The target is a GGDEF domain-containing protein from Actinomycetota.

Target sequence: MKDLSEIAAQIFFVNNGEIDLLTGAIAQSRFDQIIKRDMQLSRRNQTQLVIISASLNLENYLETKNQIDLNQIKIEVESELIKTHFQLQNIFRQSDCICRISTTGFWIFLTGTDKSTGDQLLTRACDLLPSYLDLAISYQNDEDSQLDWYAQIDKLHFPK

Starting minibinder sequence: MKTYKDVLEENKDFLTEEQMEFFAKVIEKMKKEAKKLSLFSEERFQRRMSAFLSTIIRIMKKL

Structure prediction before any mutation:
Amino acid sequence: MKDLSEIAAQIFFVNNGEIDLLTGAIAQSRFDQIIKRDMQLSRRNQTQLVIISASLNLENYLETKNQIDLNQIKIEVESELIKTHFQLQNIFRQSDCICRISTTGFWIFLTGTDKSTGDQLLTRACDLLPSYLDLAISYQNDEDSQLDWYAQIDKLHFPK
Amino acid sequence: MKTYKDVLEENKDFLTEEQMEFFAKVIEKMKKEAKKLSLFSEERFQRRMSAFLSTIIRIMKKL
């Protein structure tokens, strides 16, 4: 019988450099390239860069289950992540980039979006997505490097 | 910054040696893959892993 430690470590999180093989979301290496290019363009065009963080809260998700069946948890979580990626695709535009950034989560890079539109999209996502998805938004500061900005988003995505 | 090894040590009275070795092996394998990214940061990696591991252990204690 598998225990939870084995199950959590075995949640499928593998990519080919372009896409996540579980969900079809963009892999981090491709996402990094897109952000790098757009950060250079944003300085020229004086445009806002926005990332929404979406994280499956495992504790809250598992609380929706009346019985924790350890043999099924991996399959259920993986199915939920696949479902989540499809839900994100339906909420955000095809021009927005959805990256599988972590075992249980995604970052969505919103192209051509100002702060007001970003806030409205976050509100809409909160209304449409299950409550066990933790959602947050981050606006790039001109003074921050890509790594500095990512570190700020990590604090939203991986809270203590 | 708290590391994943700090999290393991904090929970050594709850975790078996086998569980501790398993977590360390998996996380170090993830680290090898993460280092292939141009934007790798040890600090970011440790934040991600310590948070993930803490969450898993907290769930295990509720079961």

None of these binders was made or tested; all structures and effects on binding are computed predictions.

## Round 1: E33N+L39T

E33N+L39T is predicted to improve binding greatly, and the result becomes the parent sequence. In the binder's loop, L39 lay against target D32, Q146 and Y150. T39 keeps those neighbours and adds hydrogen bonds to target Q28 and D32, so a small hydroxyl-bearing side chain seems to suit this polar patch. Binder position 33, in helix 2, has no lasting target contact before or after. T39 is therefore the likelier contributor, though the edits are not separated.

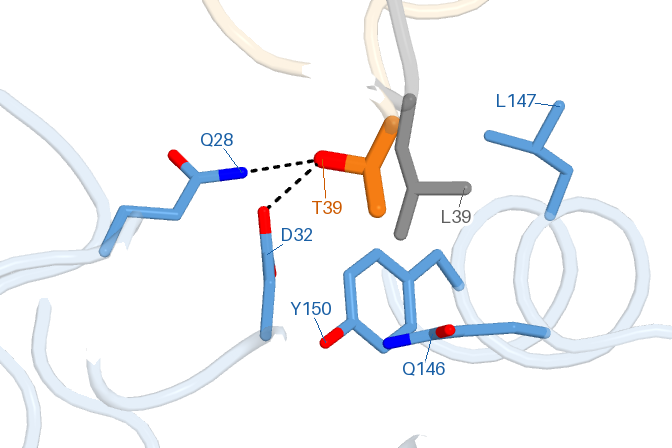
L39T beside target Q28, D32, Q146 and Y150, with the old side chain gray, the new one orange and target residues blue. Dashes in these pictures mark polar contacts in a single prediction; some don't hold up in repeat predictions, and the text doesn't count them.

## Round 2: T39Y+F40A

With the loop edits T39Y+F40A, predicted binding is sharply reduced. The model cannot place this binder reliably, so its contacts are unknown. Tyrosine may be too large to reproduce threonine's hydrogen bonds to target Q28 and D32. Binder F40 had no persistent target contact, but its ring could support the loop, so either edit may be responsible.

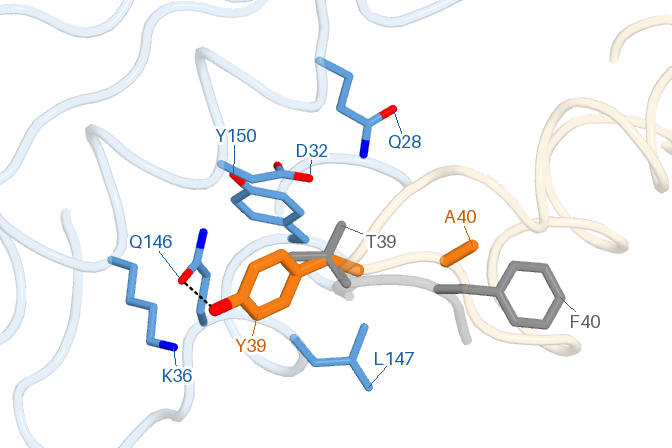
T39Y+F40A with target Q28, D32, K36, Q146, L147 and Y150.

## Round 3: T55Y

T55Y, in helix 3, is predicted to be severely damaging. The threonine only grazed target L58 and E59, and the variant yields no dependable complex. One possible reading is that a large aromatic ring finds too little room between this helix and the target.

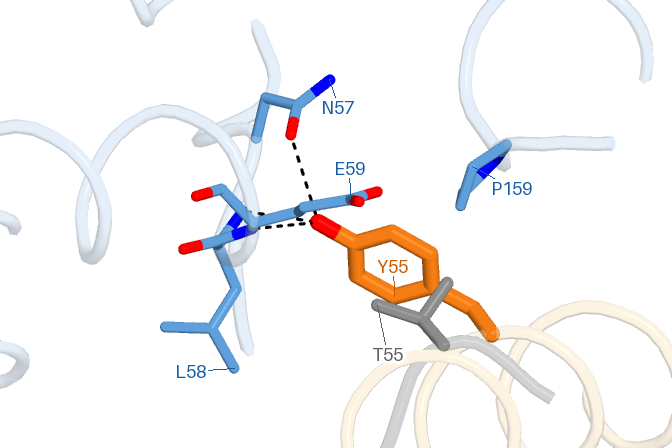
T55Y near target N57, L58, E59 and P159.

## Round 4: F52E

F52E makes the design far more likely to bind, by the model, and is carried forward. In helix 3, the phenylalanine rested against target T103; glutamate forms a hydrogen bond with it. Binder I56 also gains contact with target F12. Meanwhile binder R48 and I59 lose contact with target D154 and L4, respectively, and binder K62 loses a salt bridge to target E63. Giving the polar target loop a hydrogen-bond acceptor appears to outweigh these losses.

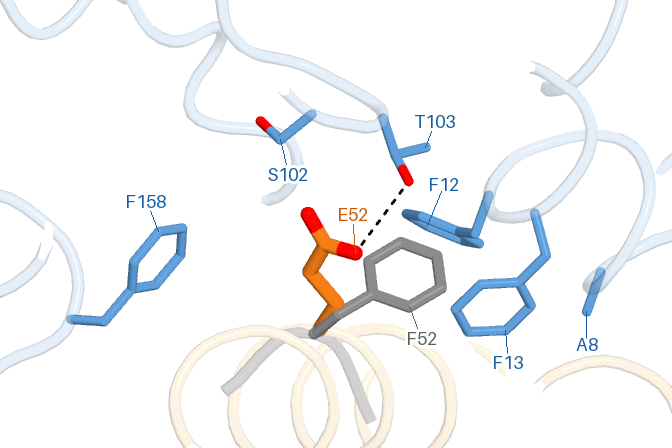
F52E among target F12, F13, S102, T103 and F158.

## Round 5: T55K

T55K is predicted to impair binding. Threonine brushed target E59, while lysine merely brushes target P159 and forms no salt bridge. Along helix 3, binder E52 loses its hydrogen bond to target T103, and binder R47 and I56 no longer lie against target F158 and F12. Together with T55Y, this suggests that larger side chains here disturb how the helix sits.

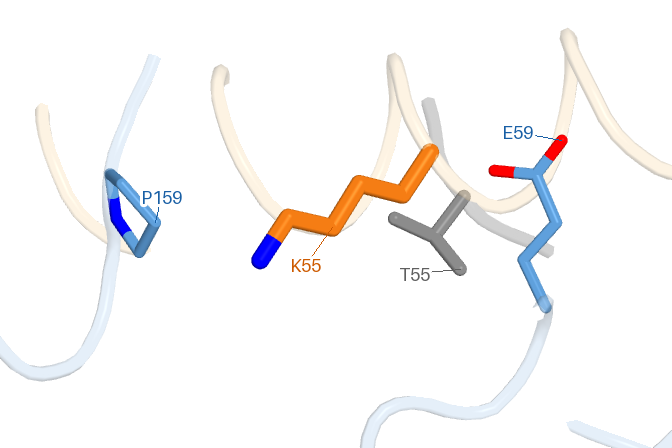
T55K with target E59 and P159.

## Round 6: L37A

Predicted binding is reduced by L37A. This loop leucine nestled against target Q28 and S29, whereas alanine only skims target Q28 and D32. Farther away, binder I59 gains target L4 and binder I56 loses target F12. A methyl group is probably too short to cover the surface that leucine reached.

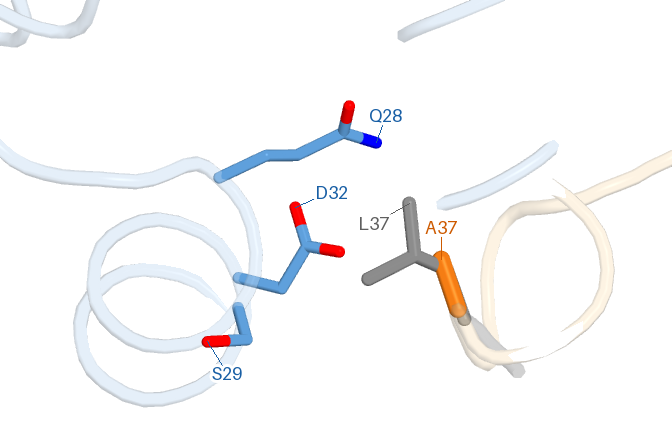
L37A beside target Q28, S29 and D32.

## Round 7: E52P

E52P leaves the design much less likely to bind, by the model. No trustworthy arrangement of the two chains emerges. Proline cannot supply glutamate's side-chain hydrogen bond to target T103, and its lack of a backbone amide hydrogen may also distort helix 3.

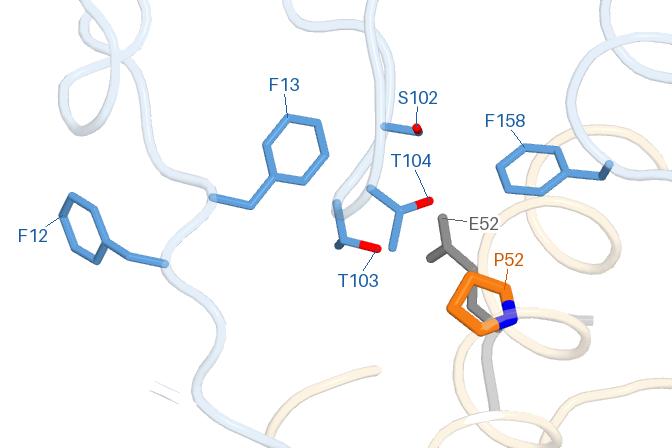
E52P near target F12, F13, S102, T103, T104 and F158.

## Round 8: E52T

E52T is predicted to be highly damaging. Again the binder's position on the target is uncertain. Threonine can form hydrogen bonds, but it is shorter than glutamate, uncharged and less favourable in a helix. Polarity alone seems insufficient to replace the link to target T103.

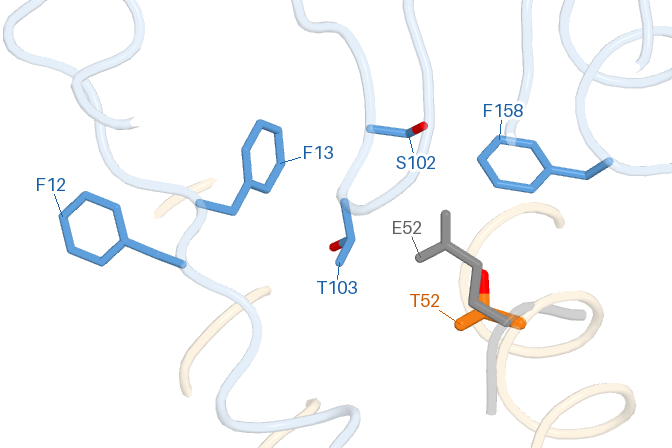
E52T with target F12, F13, S102, T103 and F158.

## Round 9: L37Q+I59L

The pair L37Q+I59L is predicted to impair binding substantially. In the loop, leucine's close fit against target Q28 and S29 gives way to glancing contacts with those residues and D32. In helix 3, binder position 59 keeps target L62 but exchanges hydrophobic L58 for charged E59. Both edits plausibly loosen the fit, and their shares of the loss cannot be told apart.

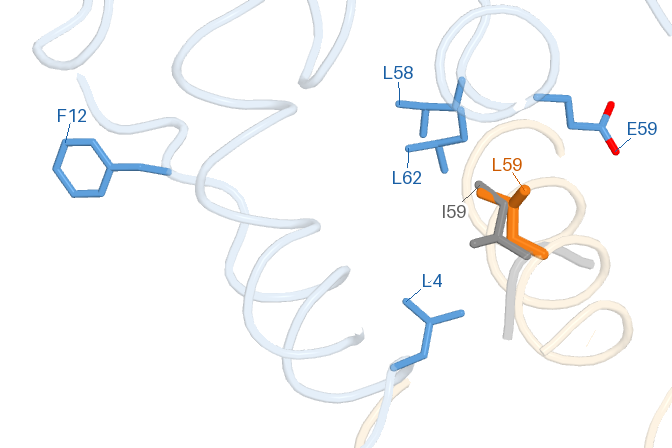
I59L among target L4, F12, L58, E59 and L62.

## Round 10: E52I

With E52I, predicted binding is greatly reduced. Isoleucine settles against target F12 and F158 but cannot hydrogen-bond to target T103. Binder R47 loses its hold on target F158, including a backbone hydrogen bond, and binder I56 loses target A8. New hydrophobic contacts apparently do not compensate for the lost interactions.

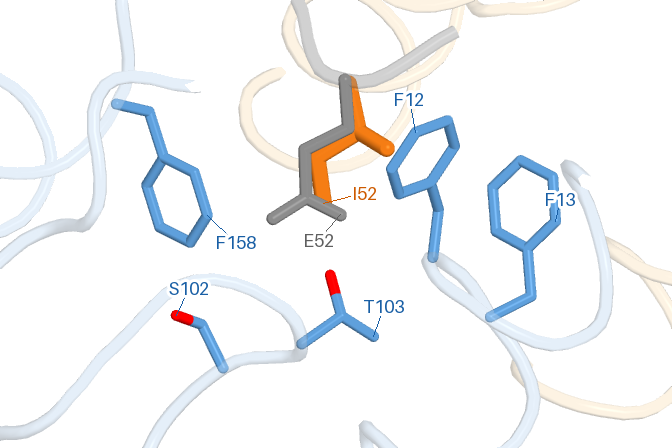
E52I beside target F12, F13, S102, T103 and F158.

## Round 11: I27W

I27W, in helix 2, is predicted to be tolerated, with no clear gain, and is not retained. Isoleucine touched target F13, while tryptophan finds no consistent partner. Binder R47 also loses its hydrogen bond to the backbone of target F158. Neither interaction seems essential here.

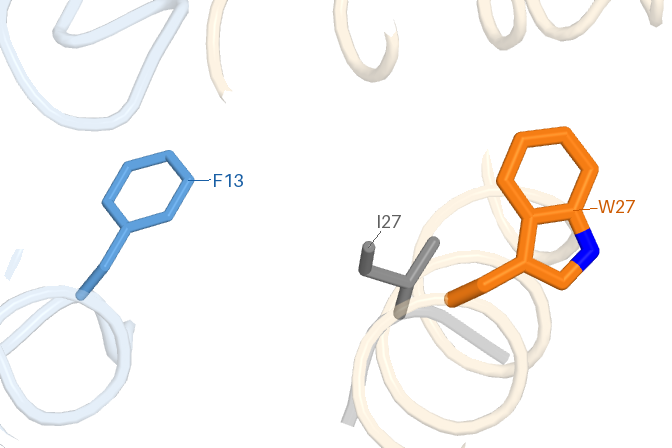
I27W with target F13.

## Round 12: K62R

Predicted binding is essentially unchanged by K62R, and the parent sequence keeps lysine. Near the end of helix 3, a salt bridge to target E59 is replaced by faint contacts with target E59, L62 and E63. Binder T55 gains contact with target L58, which may offset the loss. Keeping a positive charge does not guarantee keeping a salt bridge.

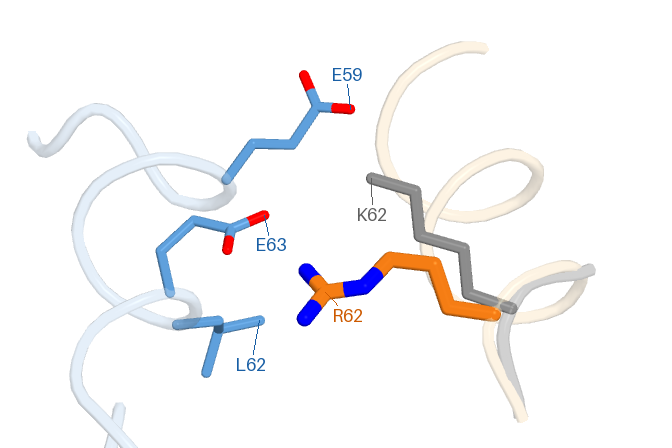
K62R near target E59, L62 and E63.

## Round 13: E52H

E52H is predicted to impair binding severely. Histidine sits against target T103 without hydrogen-bonding to it, much as the original phenylalanine did. Binder T55 gains target L58, but binder R47 loses both its close contact and its hydrogen bond with target F158, and binder I56 loses target F12. Simply occupying the space beside target T103 appears not to be enough.

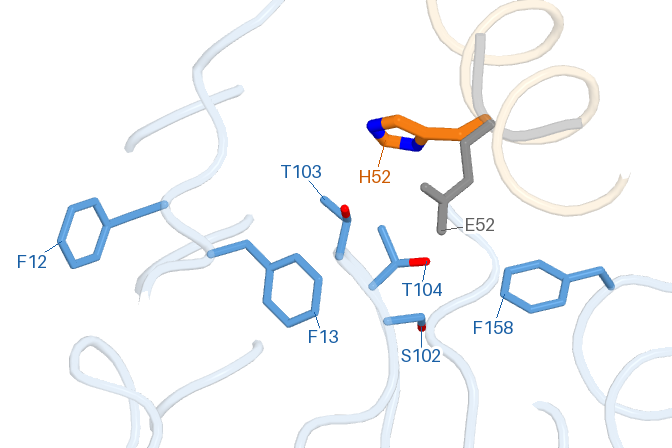
E52H among target F12, F13, S102, T103, T104 and F158.

## Round 14: L37V

The L37V variant is less likely to bind, by the model. Valine keeps the loop's contact with target S29 but gives up Q28. Binder E52 loses its hydrogen bond to target T103 and binder I56 loses target F12, although binder I59 gains target L4 and binder K62 forms a salt bridge with target E63. Alongside the alanine and glutamine variants, this suggests that position 37 needs both reach and hydrophobicity.

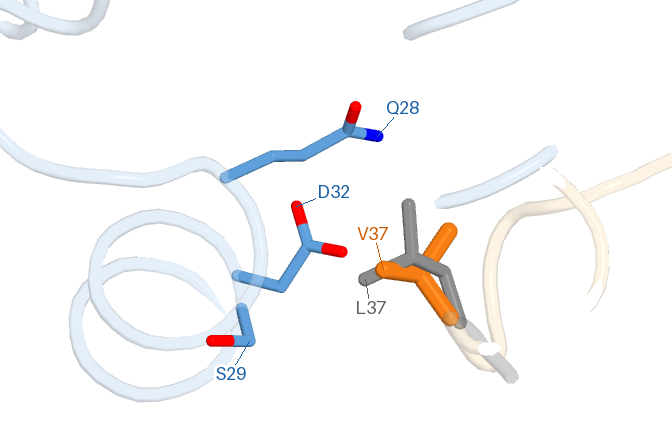
L37V with target Q28, S29 and D32.

## Round 15: E52R

For E52R, predicted binding is drastically reduced. The model settles on no credible complex, so there are no new contacts to interpret. Arginine reverses the charge and replaces the acceptor facing target T103 with a longer side chain of donors. Every variant at this position is consistent with a preference for a carboxylate at glutamate's reach.

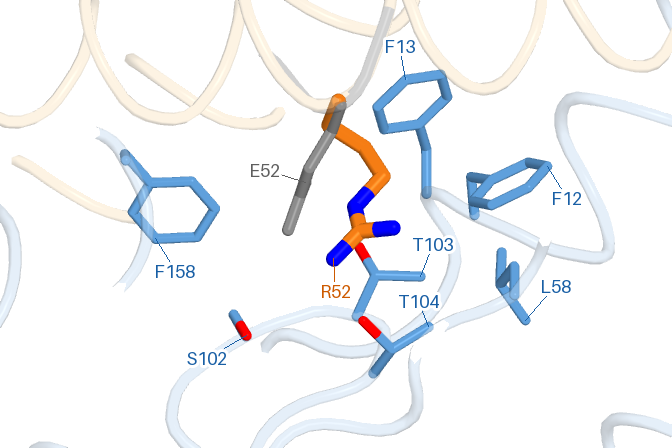
E52R, laid onto the earlier design's pose, with target F12, F13, L58, S102, T103 and F158.

## Round 16: N33E+T39G

N33E+T39G is predicted to be very damaging. The binder can no longer be positioned with any certainty. N33E restores the starting residue at a site with no stable target contact. T39G removes the side chain that bonded to target Q28 and D32 and met Q146 and Y150, and may make the loop more flexible. Glycine is the more plausible cause, but the two positions again change together.

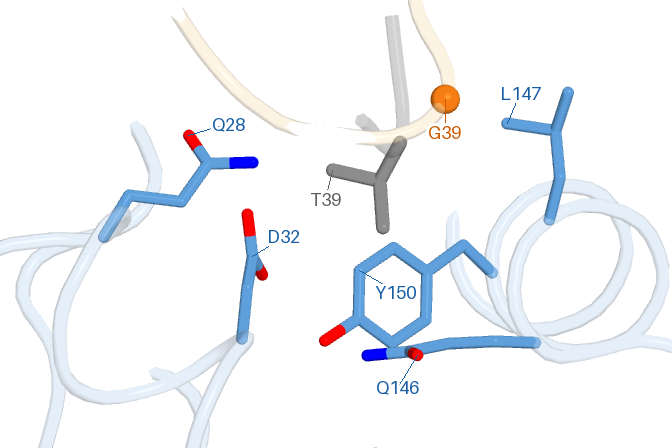
T39G beside target Q28, D32, Q146, L147 and Y150.

## Round 17: F40M+R58Q

F40M+R58Q is predicted to impair binding. Loop position 40 trades a marginal contact with target L147 for one with target Q28. In helix 3, neutral Q58 gives up arginine's salt bridge to target E59, and binder K62 loses its bridge to the same residue. Binder T39 also loses its hydrogen bond to target Q28, and binder R47 no longer rests against target F158. Lost charge pairing is a reasonable explanation, though F40M may contribute.

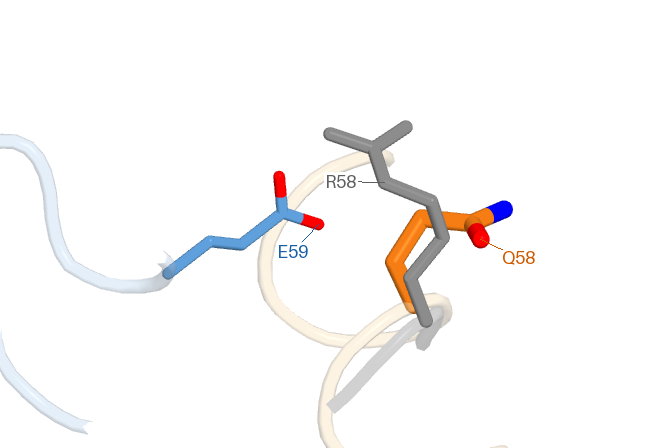
R58Q with target E59.

## Round 18: S38L

S38L is predicted to be advantageous and joins the parent sequence. The loop serine had no regular partner on the target, while leucine lies against target D32 and K36. Charged residues have carbon stems too, and leucine probably benefits from covering them. Binder R48 also gains a hydrogen bond to target T103, which may account for part of the improvement.

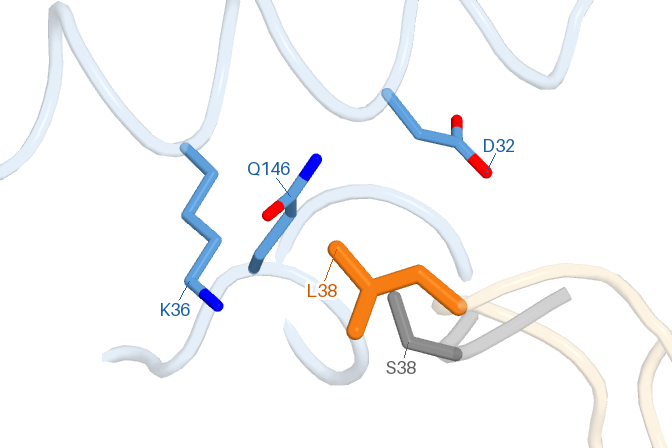
S38L near target D32, K36 and Q146.

## Round 19: I27L+S41D

I27L+S41D makes the design less likely to bind, by the model, and is dropped. Helix 2 position 27 has no sustained target contact in either this parent sequence or the variant. In the loop, serine met target L147 and aspartate does not, perhaps because a charge is poorly suited beside that hydrophobic side chain. Binder R47 loses target D154, K155 and the F158 backbone hydrogen bond, while binder R48 gains a hydrogen bond to the backbone of target I101. S41D is the likelier cause, but is not tried alone.

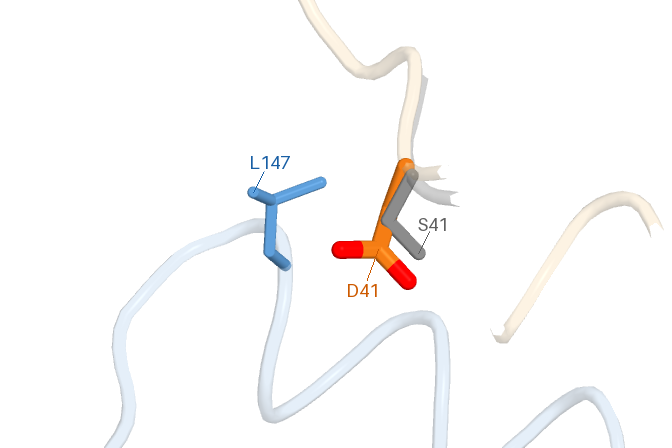
S41D with target L147.

## The resulting design and what the target favors

The best design carries E33N+S38L+L39T+F52E. Its predicted binding is greatly improved over the start, and its interface is modelled with confidence.

Final sequence: MKTYKDVLEENKDFLTEEQMEFFAKVIEKMKKNAKKLLTFSEERFQRRMSAELSTIIRIMKKL

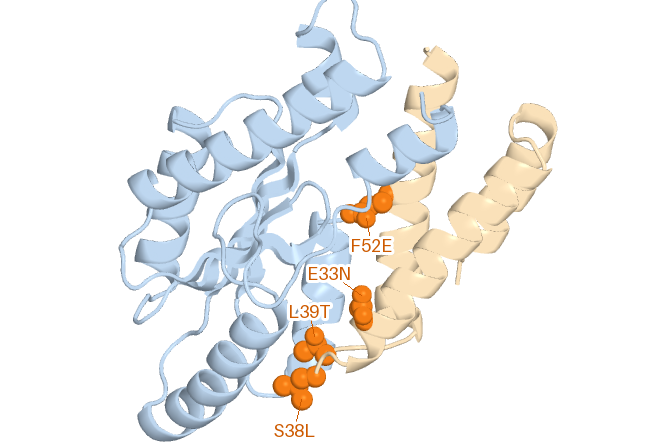
The whole final complex, with the target pale blue, the binder pale orange and side chains that differ from the start as orange spheres.

The predictions most clearly favor glutamate at binder position 52, where it hydrogen-bonds to target T103, including its backbone, and lies against target F158. Phenylalanine, isoleucine, histidine, threonine, arginine and proline all fare far worse.

In the binder loop, they favor leucine at 37 against target Q28 and S29, and leucine at 38 against target D32 and K36. They also point to threonine at 39 for hydrogen bonds to target Q28 and D32, and a small neutral residue at 41 beside target L147, although both conclusions rest on paired edits.

Along helix 3, the modelled interface uses positive side chains: binder R44 pairs with target D154, binder R47 and R48 hydrogen-bond to the target F158 backbone and T103, and binder R58 and K62 pair with target E59. Hydrophobic binder residues F22, F23, V26, I56 and M60 cover the target's N-terminal helix, and binder I59 meets target L58 and L62. Most of these positions are never edited, so their importance is inferred from contacts alone. Binder positions 27 and 62 tolerate tryptophan and arginine, respectively, without benefit.

The predictions argue against replacing binder E52, shortening L37 or enlarging T55. With the caution due to paired edits, they also discourage tyrosine or glycine at binder position 39, a negative charge at 41 and removal of the positive charge at 58.